# Side-chain replacements in a minibinder against an AMP-binding enzyme domain

The starting design is a 74-residue helical minibinder that lays its second and third helices against a largely basic surface. Its target is an AMP-binding enzyme C-terminal domain-containing protein from Euteleosteomorpha, possibly just one domain of it.

Target sequence: MIIRRGENIYPAEIEQFLHTHPKVQEAQVIGVRDERMGEQVCACIRLKEGQDCSREEIRDFCKGQISHFKIPHYVCVCDSYPLTASGRSRRSN

Starting binder: SPEAERLLRELERAVREAERNPDLIDRADRKLDRFERAVDRNIARLGGRIKYYHDAMDRAEDILDELDAEAAAQ

This is the structural model for those sequences.
């Protein structure tokens, strides 16, 4: 549970919505400390293989469809398995 | 929505004032909170203008976040 401006926000609700995005493989939503809000909503997004998607595309997908206070303020888009990049979290072996 | 437009104008004015006087950041944030709640309560009624209002909230949030960071760095 995330508390932003005193409002309860449930990560699973937002994660379920983000999984409807055609490029999203996995979404994890967490609260991060924020001096003004108490907590802010942060989404950690892993893309489907071969997809490219910016933070702004993820946020634009949310706008108009869910309440603004639930839209992740911070979005970290983890590129899924870059062809040559180190730091790939999984070698699907 | 005339009410949403009025609250937006109030927010934008308060943000401009906060840019000139850090003591007014909290007041601008209260205006942002009020605008956000008003828009989100009427999300079904506002139709195609919701994204426009959400974009305005994002712009205000970004400015206030920057102002907070500058004030904390003093």
């Amino acid at each position: 549970m995330i508390i932003r401006r005193g409002e309860n926000i449930y990560p699973a609700e937002i994660e379920q919505f983000l999984h409807t995005h055609p490029k999203v493989q996995e979404a994890q939503v967490i609260g991060v400390r924020d001096e003004r809000m108490g907590e802010q909503v942060c989404a950690c997004i892993r893309l489907k293989e071969g997809q490219d998607c910016s933070r702004e595309e993820i946020r634009d997908f949310c706008k108009g469809q869910i309440s603004h206070f639930k839209i992740p303020h911070y979005v970290c888009v983890c590129d899924s398995y870059p062809l040559t990049a180190s730091g790939r979290s999984r070698r699907s072996n | 929505s005339p009410e949403a437009e009025r609250l937006l104008r109030e927010l934008e004015r308060a943000v401009r004032e906060a840019e000139r006087n850090p003591d007014l950041i909290d007041r601008a944030d209260r205006k942002l909170d009020r605008f956000e709640r008003a828009v989100d309560r009427n999300i079904a009624r506002l139709g195609g203008r919701i994204k426009y209002y959400h974009d305005a909230m994002d712009r205000a949030e970004d400015i206030l976040d920057e102002l907070d960071a500058e004030a904390a760095a003093q």

Acidic side chains on the binder's second helix reach the target's Arg4, Arg5, Arg36, His68 and Phe69, while the third helix runs past target residues including Asp60, Lys63 and His73. All structures and binding outcomes here are computational estimates, and none has been measured.

## Design 1: isoleucine 43 to methionine, aspartate 58 to serine

Predicted binding is improved, and both replacements carry forward. Met43 keeps isoleucine's contact with target Ile66 and also reaches Ser67. Ser58 gives up salt bridges to target Arg59 and Lys63, but hydrogen-bonds to Arg59 and still to His68. A small polar group seems sufficient here, though either replacement could account for the gain.

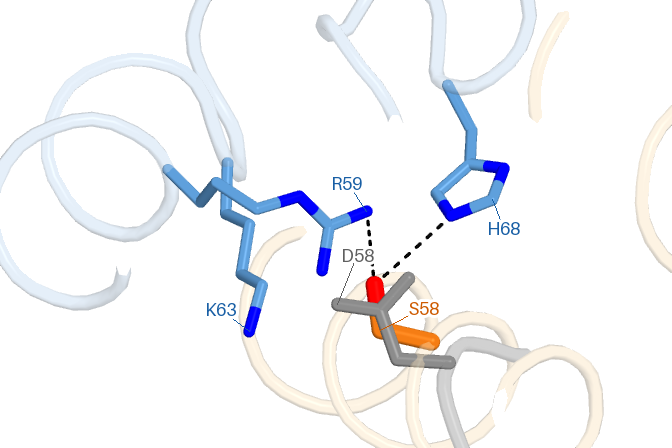
Aspartate 58 to serine near target Arg59, Lys63 and His68, with the old side chain gray, the new one orange and target residues blue. Each close-up shows one of several predicted models, with close polar atoms joined by dashes; the text counts only contacts that most of the models share.

## Design 2: leucine 32 to aspartate, lysine 51 to arginine

This design scores far below the best design so far and yields no reliable bound structure. Arginine keeps the charge with which Lys51 pairs with target Asp60. Leu32 only grazes target Arg5, but it may support the binder's own fold, a job that suits a charged side chain poorly.

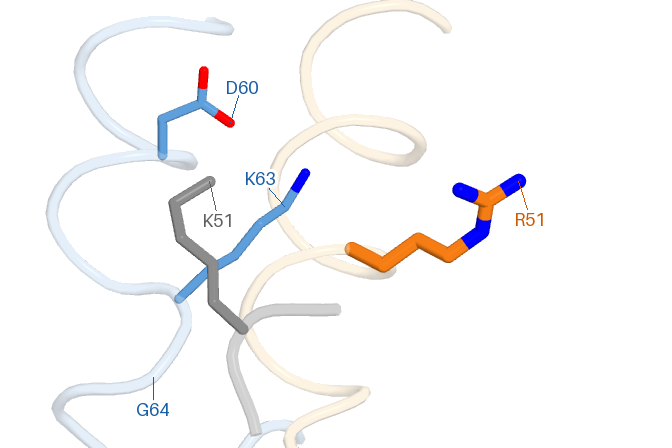
Lysine 51 to arginine, overlaid on the earlier pose, near target Asp60, Lys63 and Gly64.

## Design 3: lysine 51 to arginine, methionine 57 to leucine

The pair ranks higher and becomes the best design so far. Arg51 preserves the salt bridge to target Asp60 and the contact with Lys63, and Leu57 rests against target His68 as methionine does. These similar contacts leave the gain unexplained, but arginine's acceptance here points to Asp32 as the trouble in design 2.

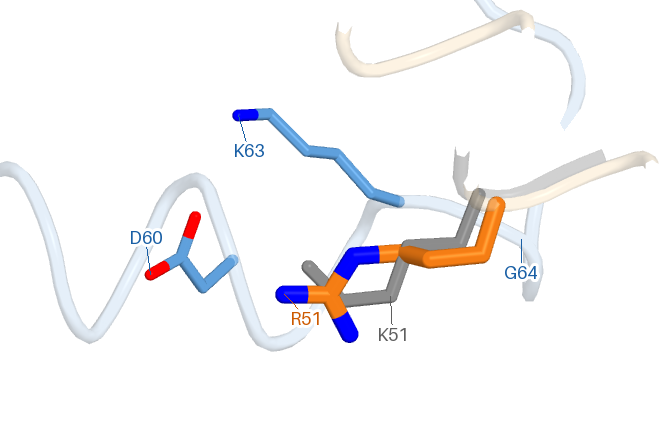
Lysine 51 to arginine beside target Asp60, Lys63 and Gly64.

## Design 4: glutamate 36 to serine, aspartate 55 to glutamate

These replacements are expected to reduce affinity and are dropped. Ser36 still hydrogen-bonds to target His68 but loses glutamate's salt bridge to Arg4 and contact with Phe69. Glu55 barely reaches target Lys63, Asp55's salt-bridge partner. Either lost charge pair could contribute.

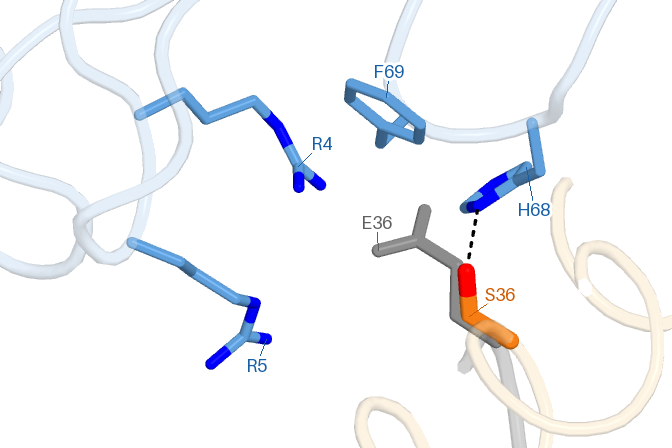
Glutamate 36 to serine near target Arg4, Arg5, His68 and Phe69.

## Design 5: aspartate 23 to glycine, glycine 48 to aspartate

Predicted binding is greatly reduced, and no dependable pose emerges. Neither original residue touches the target steadily, so contacts offer no explanation. Glycine can loosen a helix or permit a tight bend, so adding or removing one may disturb the binder's shape.

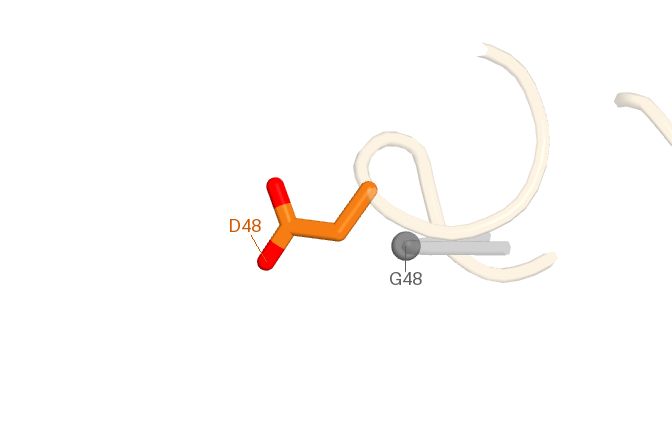
Glycine 48 to aspartate, overlaid on the earlier pose, with no target residue close enough to draw.

## Design 6: leucine 32 to aspartate, aspartate 55 to asparagine

The design ranks far lower, and its placement on the target is uncertain. Asn55 removes a negative charge near the like-charged target Asp60, but cannot form aspartate's salt bridge with Lys63. With Asp32 also present, that trade cannot be judged separately.

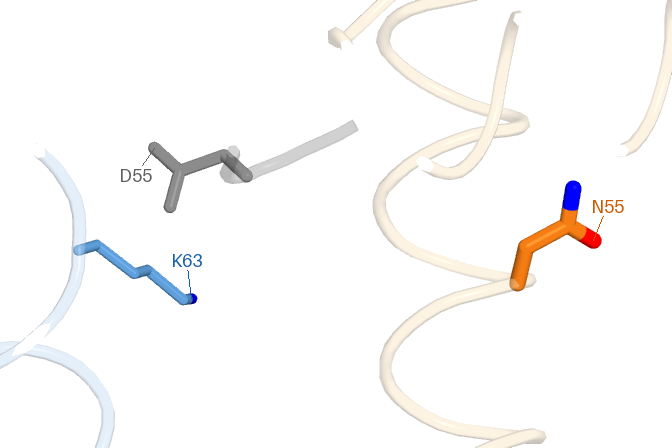
Aspartate 55 to asparagine, overlaid on the earlier pose, near target Lys63.

## Design 7: leucine 32 to aspartate, isoleucine 50 to valine

This combination is expected to hurt badly, and the model finds no convincing complex. Valine only trims the side chain that lies against target Gly64. Exchanging hydrophobic Leu32 for a charge is the harsher change and the likelier cause.

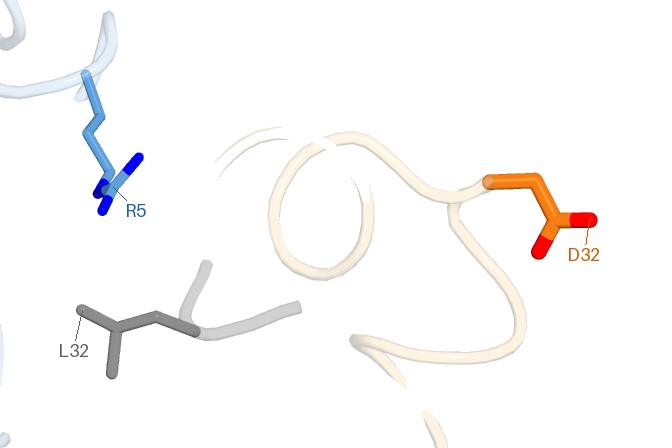
Leucine 32 to aspartate, overlaid on the earlier pose, near target Arg5.

## Design 8: asparagine 21 to aspartate, leucine 32 to aspartate

The result scores far below the best design so far, with no trustworthy pose. Asn21 sits in a binder loop without steady target contact. Asp32 has now accompanied four different partners with the same outcome, which strongly implicates it despite the positive charge of nearby target Arg5.

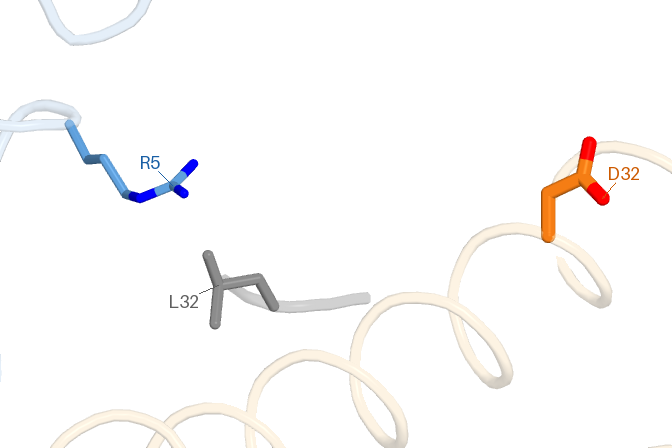
Leucine 32 to aspartate beside target Arg5, shown on the earlier pose.

## Design 9: serine 58 to glycine, glutamate 61 to leucine

Predicted binding falls sharply, and the bound arrangement is unresolved. Glycine lacks the hydroxyl that Ser58 offers target His68. Leucine cannot reproduce Glu61's salt bridge with target Arg4. Both remove polar partners from a basic surface, and glycine may also weaken the helix.

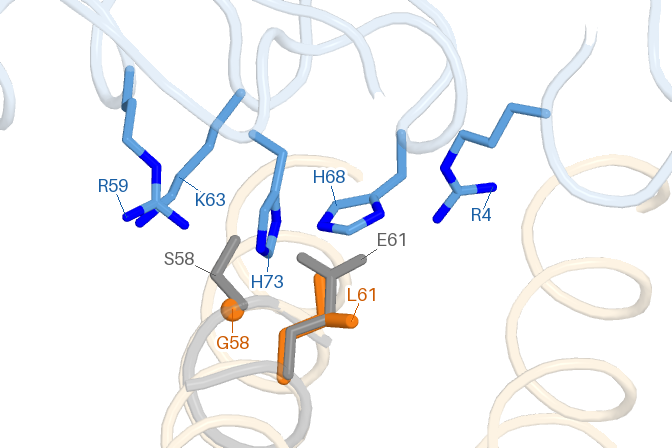
Serine 58 to glycine and glutamate 61 to leucine, overlaid on the earlier pose, near target Arg4, Arg59, Lys63, His68 and His73.

## Design 10: aspartate 33 to glutamate, arginine 37 to lysine

These replacements rank far lower, although both conserve charge. Glu33 only brushes target Arg5, which Asp33 lies against. Lys37 loses arginine's salt bridge to target Glu7 and hydrogen bond to the Arg5 backbone. Binder Asp40 also slips off target Ser67 and His68, suggesting that side-chain shape helps seat the whole helix.

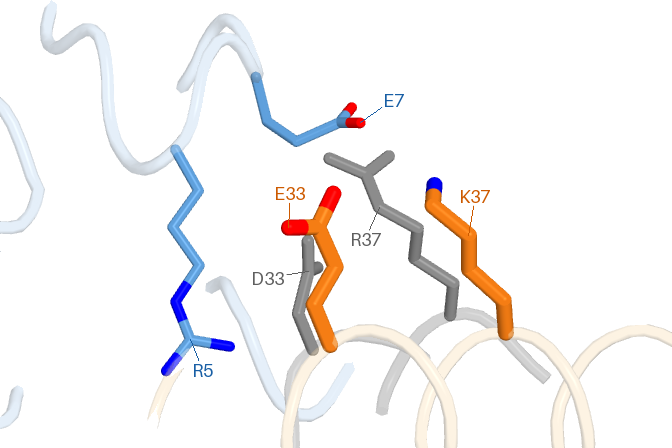
Aspartate 33 to glutamate and arginine 37 to lysine near target Arg5 and Glu7.

## Design 11: aspartate 29 to tyrosine, aspartate 40 to asparagine

A large loss of affinity is predicted. Tyr29 still touches target Arg36 but forfeits the salt bridges to Arg5 and Arg36. Asn40 hydrogen-bonds to target Ser67 instead of the backbone of His68 and Phe69. A carboxylate accepts backbone hydrogen bonds especially well, so both lost charges may matter.

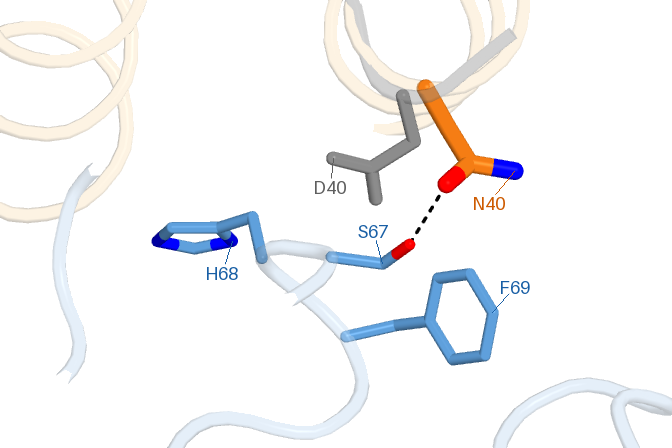
Aspartate 40 to asparagine near target Ser67, His68 and Phe69.

## Design 12: isoleucine 25 to valine, leucine 32 to tryptophan

This design scores far below the best design so far. Val25, like isoleucine, hardly meets target Arg36, while Trp32 gains contact with target Arg5, Met37 and His68. However, binder Asp26 loses its salt bridge to target Arg36, and binder Ser58 its hydrogen bond to target His68. The bulky ring may displace the helices, so more contact need not help.

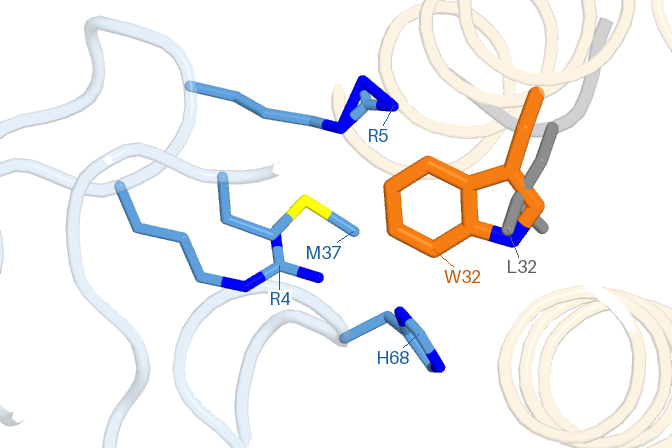
Leucine 32 to tryptophan among target Arg4, Arg5, Met37 and His68.

## Design 13: glutamate 36 to valine, aspartate 40 to glutamine

Predicted binding is much reduced, with no credible docked structure. Valine cannot supply Glu36's polar links to target Arg4 and His68. Glutamine is longer than Asp40 and uncharged, and probably fits the backbone of target His68 and Phe69 less well.

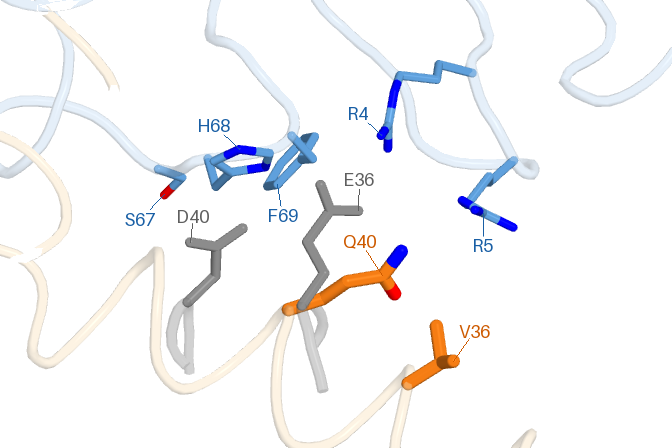
Glutamate 36 to valine and aspartate 40 to glutamine, overlaid on the earlier pose, near target Arg4, Arg5, Ser67, His68 and Phe69.

## Design 14: glutamate 5 to aspartate, isoleucine 50 to valine

These replacements are expected to enhance affinity, and both are kept. Binder position 5 has no steady target contact either way. Val50 still lies against target Gly64, and binder His54 regains a contact with target Ser67. The smaller side chain may let the helix settle closer, though its effect is not isolated.

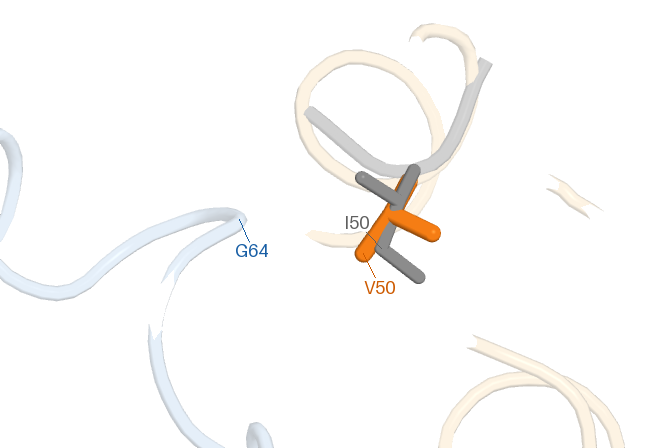
Isoleucine 50 to valine beside target Gly64.

## Design 15: aspartate 40 to glutamate, glutamate 61 to isoleucine

The design ranks far lower and cannot be placed reliably. Glu40 keeps the charge but may overshoot the backbone of target His68 and Phe69. Ile61 cannot make the salt bridges that Glu61 now forms with target Arg4 and Arg59. Either change could be responsible.

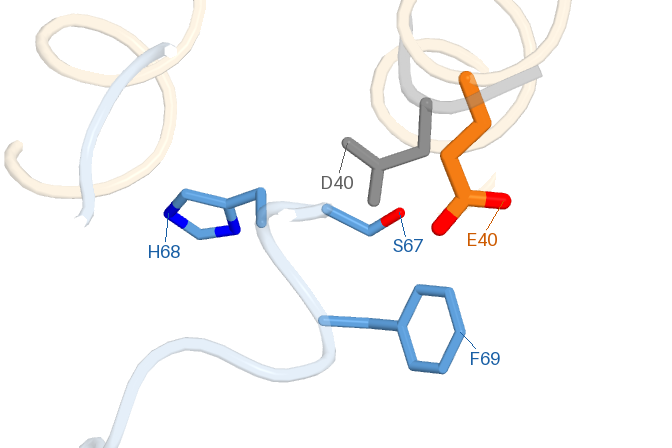
Aspartate 40 to glutamate, overlaid on the earlier pose, near target Ser67, His68 and Phe69.

## Design 16: arginine 51 to leucine, aspartate 65 to proline

Predicted binding is essentially unchanged, and the pair is not adopted. Leu51 keeps the contact with target Lys63 but loses the salt bridge to Asp60, and Pro65 loses the hydrogen bond to target His73. These links may be dispensable, or offset by new hydrogen bonds, such as that from binder Glu61 to target Gln40.

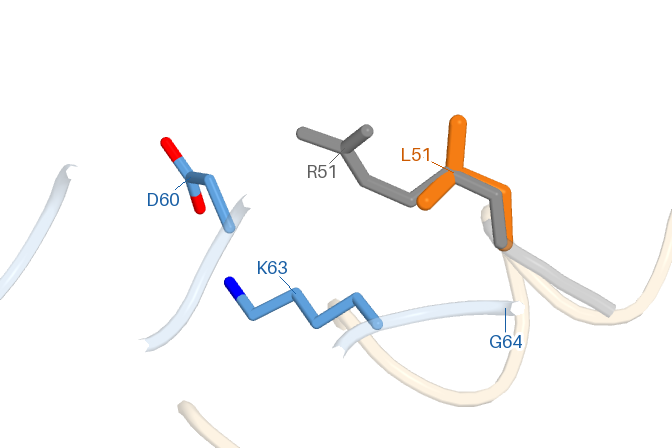
Arginine 51 to leucine near target Asp60, Lys63 and Gly64.

## The final design and what the target wants

Design 14 is the best overall and ranks far above the start, with a confidently predicted interface. It carries Asp5, Met43, Val50, Arg51, Leu57 and Ser58.

Final binder: SPEADRLLRELERAVREAERNPDLIDRADRKLDRFERAVDRNMARLGGRVRYYHDALSRAEDILDELDAEAAAQ

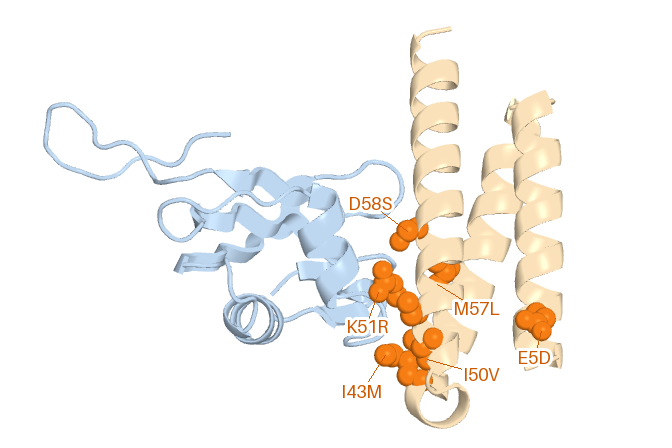
The final complex, with the target pale blue, the binder pale orange and side chains that differ from the start as orange spheres.

The predictions favor acidic binder side chains of the right length: Asp26 and Asp29 at target Arg36, Glu36 and Glu61 at target Arg4, and Asp40 at the backbone of target His68 and Phe69. They also favor nonpolar Met43, Val50 and Leu57 along the target's Gly64 to His68 stretch, with small, polar Ser58 beside His68. Binder positions 51 and 65 appear more forgiving.

Because every replacement comes paired, individual effects remain inferences. The predictions argue against neutralizing the central acids, putting charge or bulk in place of binder Leu32, and assuming that a replacement of like charge is harmless.